# Mutating a nanobody against a Runella PIN domain-containing protein

The starting design was a nanobody (VHH) of 121 residues that could not be placed reliably on its target, a PIN domain-containing protein from Runella. None of these binders was made or assayed; both the structures and the binding effects were computed.

Target sequence, possibly one domain of the protein: MGARYLIDTSGYSRYLDDRLSVESSEFMDSVLEDAPAMCFVVKIELRSFQGDVDREHTIADLVNSSRIIELTDDVIEKTIELRKKAKIKLPDAIIAATAIIHNLTLLSTNDSDFLKVPKLKYKSLNT

Starting nanobody: QVQLVESGGGLVQAGGSLRLSCAASGYTEYILRAGWFRQAPGKEREGVAAMSVADGSTLYADSVKGRFTISRDKGKNTVYLQMDSLKPEDTATYYCAALFFRRSGQMRRQWGQGTQVTVSS

Here is the predicted structure of the unmutated complex.
């Protein structure tokens, strides 16, 4: 019963702001029910935004309901490899590398950056 | 466990209106999002409208924008779907659903039994 999906920060942000389609929001609901994986970078980014108490409470619950994937040596090496092959910002490279190493499908709205990553299983939330 | 009960369905002429209700009972966790879905015979279930409970923001399928309105009763765990300018294409079984956190921290989705809406031409 391991996680199948890894969600990046754009996926969470658009979901929480109701800026996804109804279909993509429903898909996110089903993924969240199955306790998705979360890269540590995404945890940092989500927890770094200051908001009202309700927003921060919701983010804390989402993080606590997710399996946090920490940085490991194999992810570091994959991140280095990806950055040599493509122009991708470091946080996105770590997220993509985490998905590849852990054989997870990445959910995101950042199609332009992630569609160019080789061997990344990717499902766009821009549907 | 949480139970969701829909009501308000029925038969209505095209152009008419219905108001669906979804009441939650047995609830000891908090609800993150609530929504309405529908399924016509031979089709896949589709999302219709959703609401974030914390801030009240709403989301609608393109096919119902401007005609349907999701809302909630703050004093009761009840969510509504106001359906105006109904079309025969809106004929379906309508389900409410809630996404909530259990005390264990695990996120779960609960579905209602469904209520039939039939729009005659």
């Amino acid at each position: 019963m391991g996680a199948r999906y890894l969600i990046d920060t754009s996926g969470y942000s658009r979901y929480l702001d109701d800026r996804l389609s109804v279909e993509s929001s429903e898909f996110m609901d089903s993924v969240l029910e199955d306790a998705p994986a979360m890269c540590f970078v995404v945890k940092i980014e989500l927890r770094s935004f200051q908001g009202d108490v309700d927003r921060e409470h919701t983010i804390a619950d989402l993080v606590n309901s997710s399996r946090i994937i920490e940085l490991t040596d194999d992810v570091i090496e994959k991140t280095i490899e990806l950055r040599k092959k493509a122009k991708i910002k470091l946080p996105d490279a770590i997220i993509a590398a985490t998905a590849i190493i852990h054989n997870l499908t990445l959910l995101s709205t950042n199609d332009s950056d992630f569609l160019k990553v080789p061997k990344l299983k990717y499902k766009s939330l821009n549907t | 466990q949480v139970q969701l009960v829909e009501s308000g369905g029925g038969l209505v002429q095209a152009g008419g209106s219905l108001r669906l209700s979804c009441a939650a009972s047995g609830y000891t966790e908090y609800i993150l999002r609530a929504g309405w879905f529908r399924q016509a015979p031979g089709k896949e279930r589709e999302g219709v409208a959703a609401m974030s409970v914390a801030d009240g923001s709403t989301l609608y399928a393109d096919s119902v924008k401007g005609r349907f309105t999701i809302s909630r009763d703050k004093g009761k765990n009840t969510v509504y779907l106001q359906m105006d300018s109904l079309k025969p294409e809106d004929t379906a079984t309508y389900y409410c659903a809630a996404l909530f956190f259990r005390r264990s921290g695990q996120m779960r989705r609960q579905w209602g039994q469904g209520t039939q809406v039939t729009v005659s031409s």

Numbering is sequential along each chain and follows no antibody scheme. Each trial made one mutation in the running best nanobody.

## Trial 1: M to V at position 107

Introducing M to V at position 107, in CDR3, raised the predicted affinity, and the mutation was kept. The nanobody now took a defined pose, with V107 against target L32 and E33. A compact, branched side chain probably sat on this helix more easily than flexible methionine.

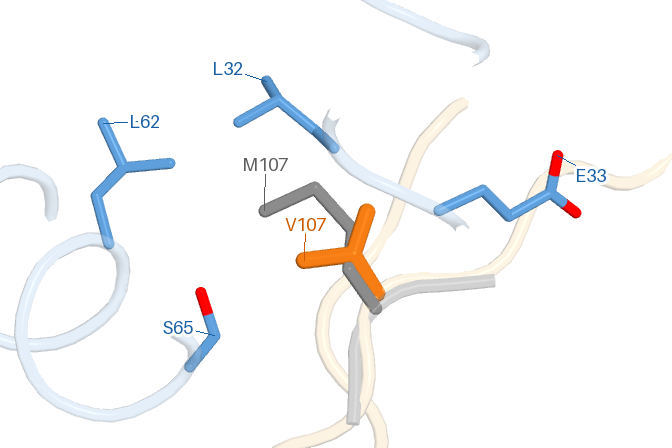
M to V at position 107, with the old side chain gray, the new one orange, and target L32, E33, L62 and S65 blue. Here and below, any dashes link polar atoms that lie close in one sampled model; only those that persist from model to model count as bonds in the text.

## Trial 2: F to W at position 101

With F to W at position 101, the target was expected to be held far more weakly. In CDR3, F101 had rested on target D61 and L62, whereas the variant had no reliable placement. The indole may have been too large there.

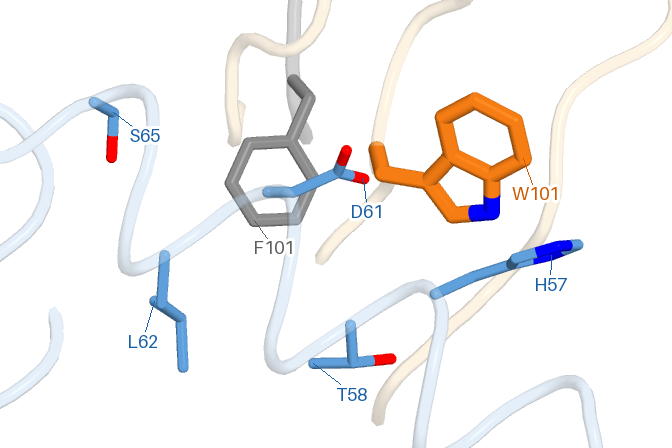
F to W at position 101, beside target D61, L62 and S65.

## Trial 3: L to Y at position 59

The complex bearing L to Y at position 59 was modelled as much looser than with the running best. In CDR2, L59 had lain against target D18 and V22. Tyrosine left the pose uncertain, perhaps because a rigid ring fitted that surface poorly.

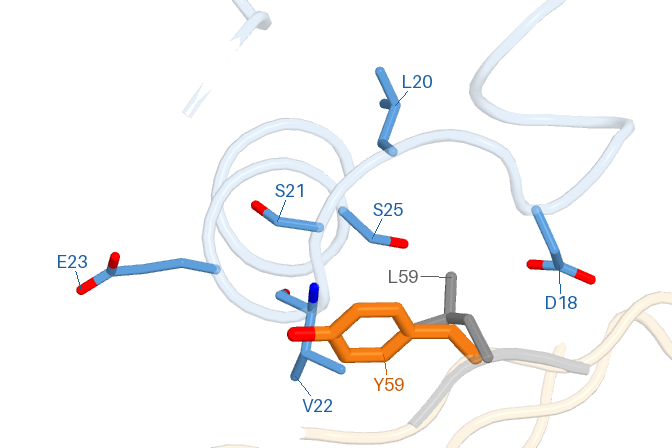
L to Y at position 59, laid onto the earlier pose near target D18 and V22.

## Trial 4: R to S at position 109

Introducing R to S at position 109, in CDR3, lowered the predicted affinity. Serine kept the backbone hydrogen bond to target E33 and added another hydrogen bond to it, but arginine's salt bridge to target E26 was gone. A new backbone hydrogen bond from binder G47 to E26 did not compensate, suggesting that positive charge mattered beside this acidic helix.

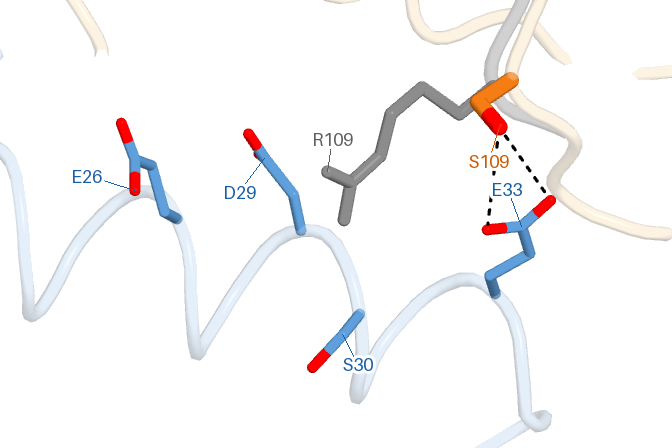
R to S at position 109, near target E26 and E33.

## Trial 5: S to R at position 52

With S to R at position 52, the computed hold on the target was far weaker. In CDR2, S52 had made a backbone hydrogen bond to target D18, and with arginine no dependable pose emerged. Despite the nearby acids, its long, charged side chain may have been hard to accommodate.

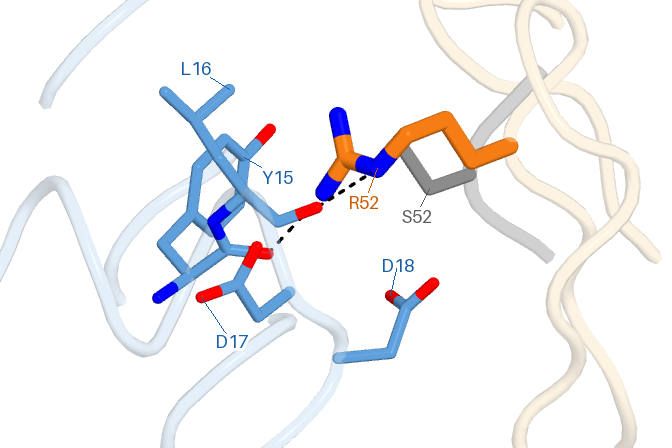
S to R at position 52, beside target Y15, L16, D17 and D18.

## Trial 6: S to T at position 57

The complex bearing S to T at position 57, in CDR2, was predicted to be about as tight as before, so serine stayed. Both residues lay against target D18 and hydrogen-bonded to it. Binder S52 gained a hydrogen bond to the backbone of target L16, without evident benefit.

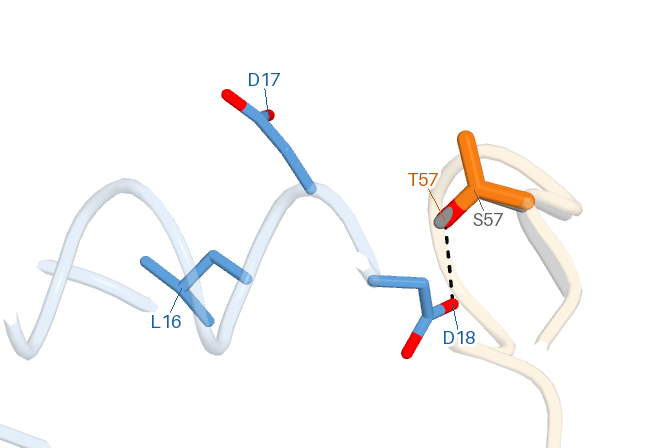
S to T at position 57, near target L16, D17 and D18.

## Trial 7: G to L at position 105

Introducing G to L at position 105 sharply lowered the predicted affinity. G105, in CDR3, had only grazed target S65, and the leucine variant could not be placed with confidence. So slight a contact explains little; the loop may have needed glycine's small size or backbone freedom.

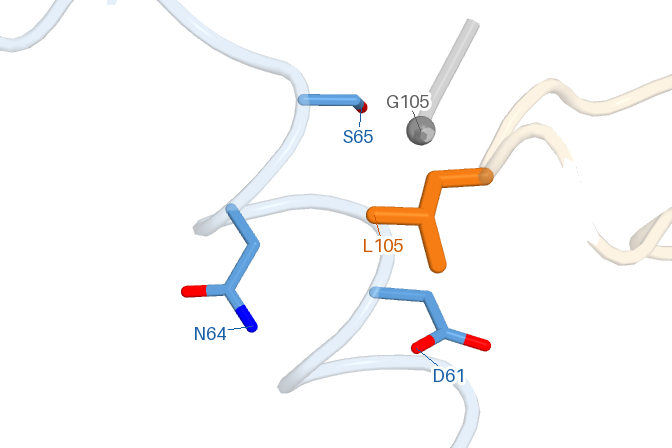
G to L at position 105, beside target D61, N64 and S65.

## Trial 8: F to R at position 101

With F to R at position 101, the target was expected to be held much more weakly. Arginine might in principle have paired with target D61, but replacing the ring that covered D61 and L62 left the pose unresolved. Together with the tryptophan result, this suggested a need for a hydrophobic group of phenylalanine's size.

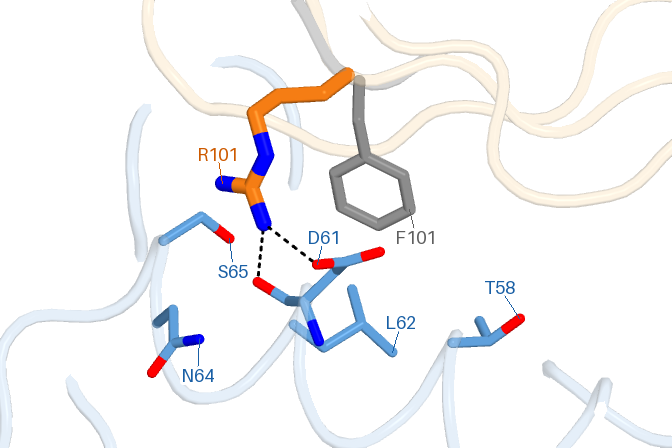
F to R at position 101, near target D61, L62 and S65.

## Trial 9: L to Q at position 99

The complex bearing L to Q at position 99 was modelled as far looser than with the running best. L99, in CDR3, had leaned on target D29, and glutamine gave no settled pose. Even beside an acid, nonpolar packing seemed more useful than an amide.

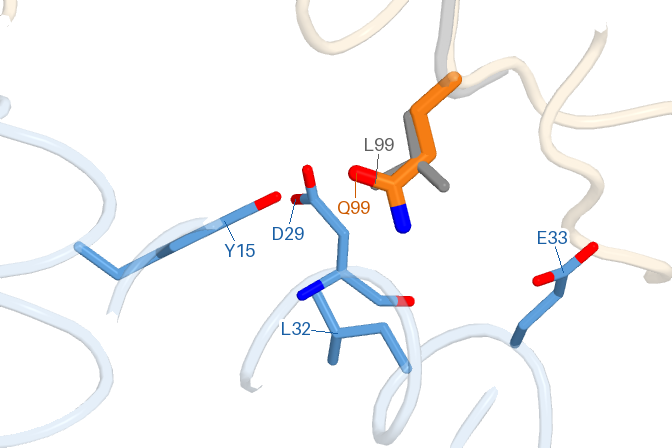
L to Q at position 99, laid onto the earlier pose near target D29, L32 and E33.

## Trial 10: R to Y at position 109

Introducing R to Y at position 109 greatly lowered the predicted affinity. Arginine had supplied a salt bridge to target E26 and a backbone hydrogen bond to target E33, while tyrosine left the placement in doubt. Losing the charge probably hurt again, perhaps compounded by the ring's bulk.

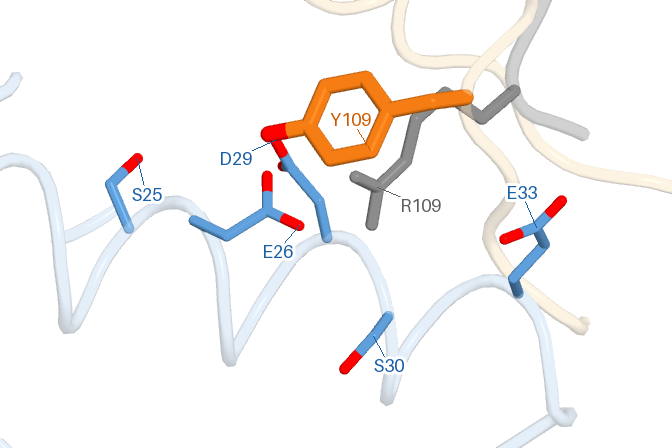
R to Y at position 109, laid onto the earlier pose near target E26 and E33.

## Trial 11: D to L at position 55

With D to L at position 55, the target was expected to be held more tightly, and this variant became the running best. The CDR2 aspartate had sat close to the like charges of target D17 and D18. Leucine presumably relieved that repulsion, and it nestled against target L16, D54 and R55. Binder T58 also gained a backbone hydrogen bond to target D18.

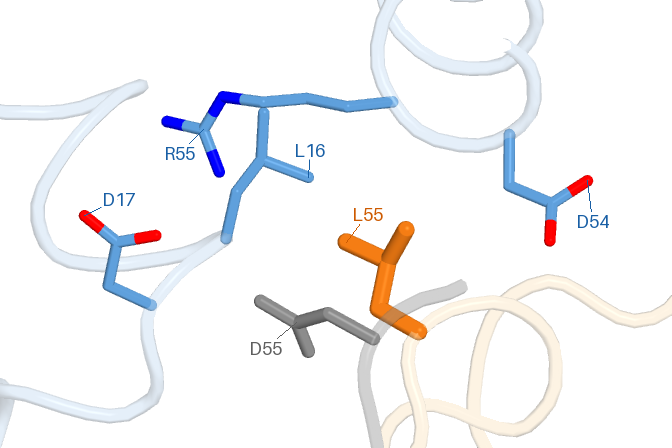
D to L at position 55, among target L16, D17, D54 and R55.

## Trial 12: L to F at position 59

The complex bearing L to F at position 59 was predicted to be much looser than with the running best. Phenylalanine kept leucine's contact with target V22 but lost target D18. Binder R33 and S57 also lost their hydrogen bonds to target S25 and D18, respectively, and binder L55 parted from target D54. The ring apparently disturbed the surrounding interface.

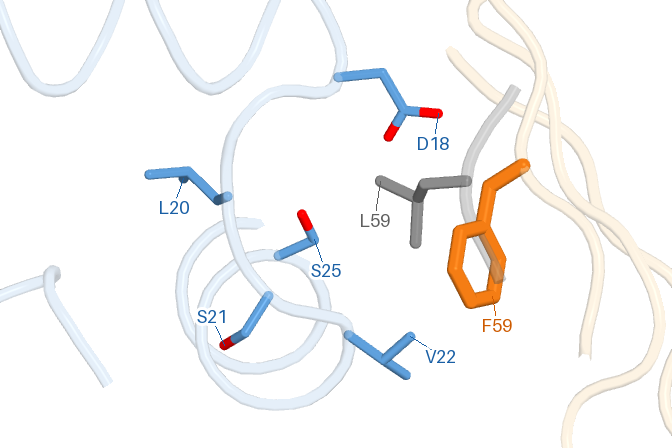
L to F at position 59, beside target D18, V22 and S25.

## Trial 13: S to Q at position 52

Introducing S to Q at position 52 raised the predicted affinity, and the mutation was carried forward. Serine by now only brushed target D18, whereas glutamine hydrogen-bonded to the backbone of target Y15 and lay against target L16. A neutral amide seemed to offer useful reach without arginine's bulk and charge.

Elsewhere, binder Y30 gained contact with target H57. The improvement came even though binder R33 lost its hydrogen bond to target S25 and binder R109 its salt bridge to target E26.

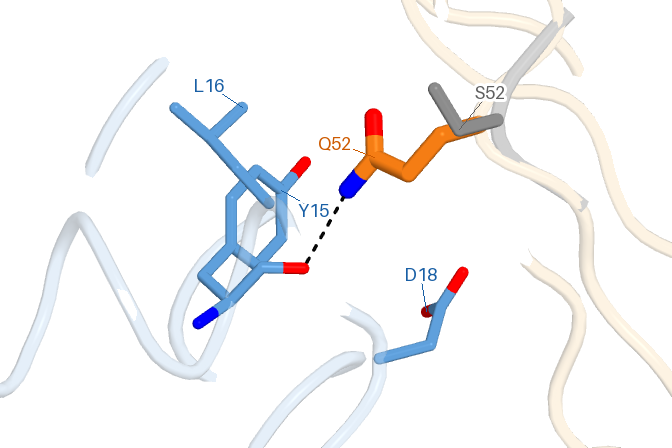
S to Q at position 52, near target Y15, L16 and D18.

## Trial 14: L to Y at position 59

With L to Y at position 59 in this newer background, the computed hold on the target was weaker. Like phenylalanine, tyrosine touched target V22 but gave up target D18. Leucine's branched shape appeared better suited to meeting both.

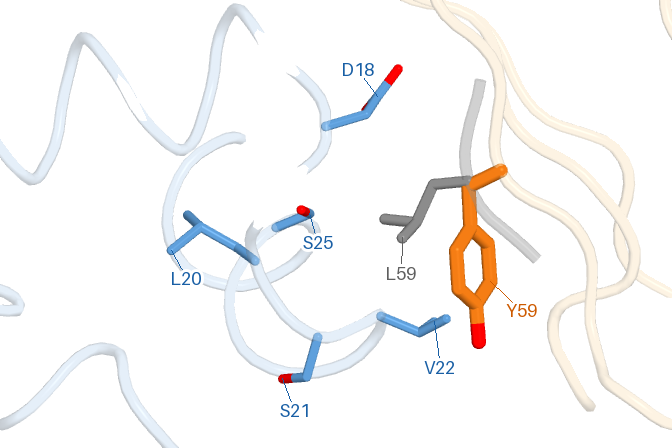
L to Y at position 59, beside target D18 and V22.

## Trial 15: S to P at position 57

The complex bearing S to P at position 57 was modelled as little different from the running best, and serine was retained. Proline still lay against target D17 and D18 but lost serine's hydrogen bonds to D18 and the target L16 backbone. Binder T58 lost its backbone bond to D18 too. The contacts do not explain why these losses cost so little.

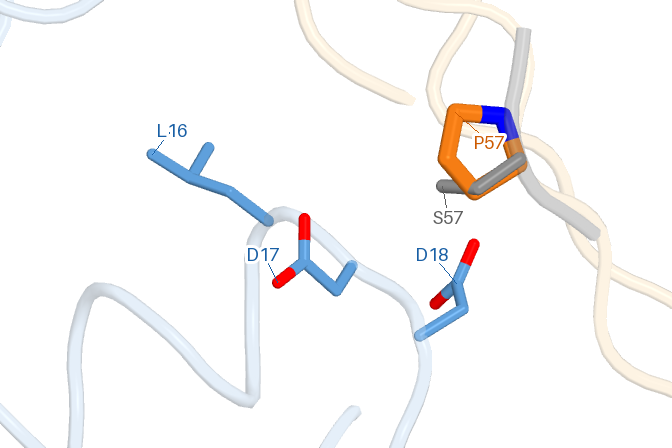
S to P at position 57, near target L16, D17 and D18.

## Trial 16: R to Y at position 109

Introducing R to Y at position 109 into the updated binder lowered its predicted affinity. Arginine's salt bridge had by then shifted to target E33. Tyrosine kept the backbone hydrogen bond there and rested on target D29 and E33, while binder L99 reached target L32. The added packing apparently could not replace the charge.

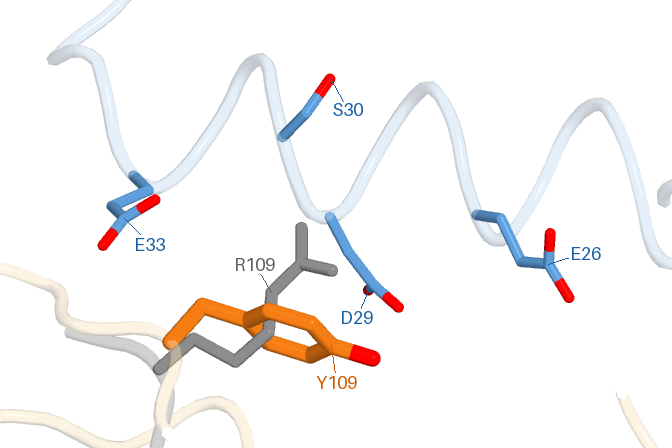
R to Y at position 109, beside target D29 and E33.

## Trial 17: Y to R at position 30

With Y to R at position 30, in CDR1, the target was expected to be held more tightly, and the mutation was kept. Tyrosine had lain against target H57 and D61, hydrogen-bonding to the latter. Arginine preserved the H57 contact, hydrogen-bonded to target T58 and formed a salt bridge with D61, probably a better match for that carboxylate. Binder L99 also gained contact with target E33.

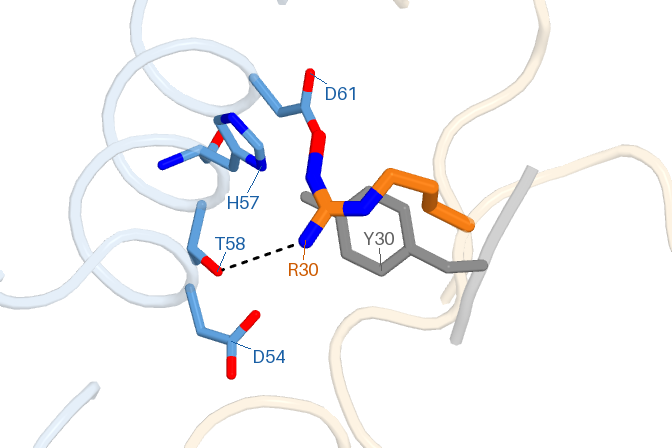
Y to R at position 30, near target H57, T58 and D61.

## Trial 18: R to K at position 109

The complex bearing R to K at position 109 was predicted to be about as tight as with the running best, so arginine stayed. Lysine retained the packing and backbone hydrogen bond with target E33, though not the salt bridge. Positive charge near the acidic helix therefore seemed to matter more than any particular ion pair.

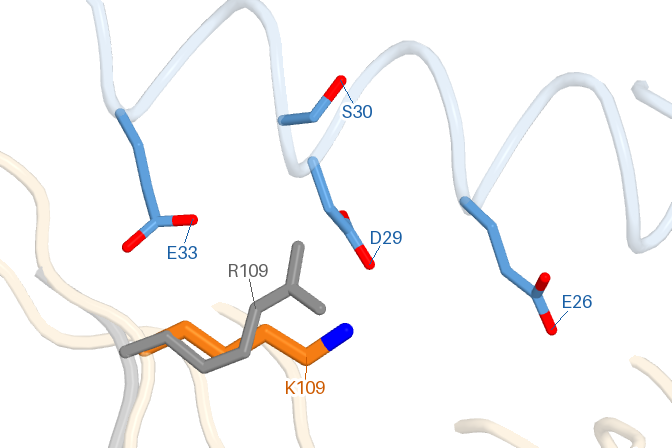
R to K at position 109, beside target E26, D29 and E33.

## The final design

The overall best design carried M to V at position 107, D to L at position 55, S to Q at position 52 and Y to R at position 30. It had a confidently modelled interface and was predicted to bind far better than the start.

Final nanobody: QVQLVESGGGLVQAGGSLRLSCAASGYTERILRAGWFRQAPGKEREGVAAMQVALGSTLYADSVKGRFTISRDKGKNTVYLQMDSLKPEDTATYYCAALFFRRSGQVRRQWGQGTQVTVSS

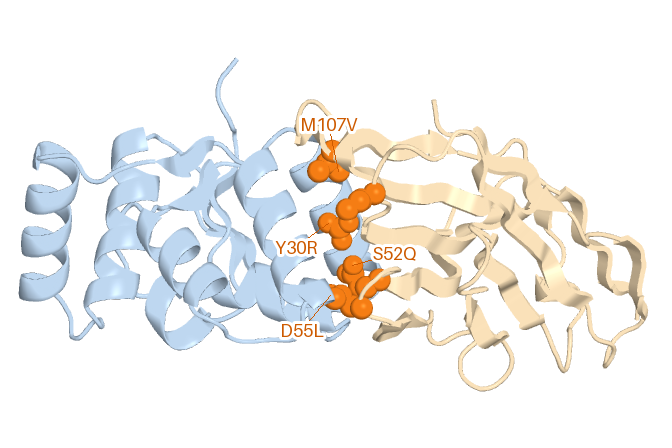
The whole final complex, with the target pale blue, the binder pale orange and the side chains that differ from the start as orange spheres.

## What this target wants from a binder

The predictions favored positive charge and closely fitted nonpolar side chains against this acidic, largely helical surface. Arginine suited binder position 30, opposite target D61, and either arginine or lysine suited position 109, opposite target E33. Binder R33, never varied, formed salt bridges with target D18 and D29, while the nanobody's framework residues F37 and G47 met target E26.

For packing, the preferred binder residues were leucine at 55 against target L16, D54 and R55; leucine at 59 against target D18 and V22; leucine at 99 against target D29 and E33; phenylalanine at 101 against target D61, L62 and S65; and valine at 107 against target L32 and E33. Binder position 52 did best with glutamine reaching the target backbone, while position 57 tolerated serine, threonine or proline.

In the binder, the predictions argued against aspartate at 55, aromatic rings at 59, uncharged residues at 109, glutamine at 99, tryptophan at 101 and leucine in place of glycine at 105. Nor did they favor positive charge everywhere: arginine at 52 or 101 fared very poorly, even with target acids close by.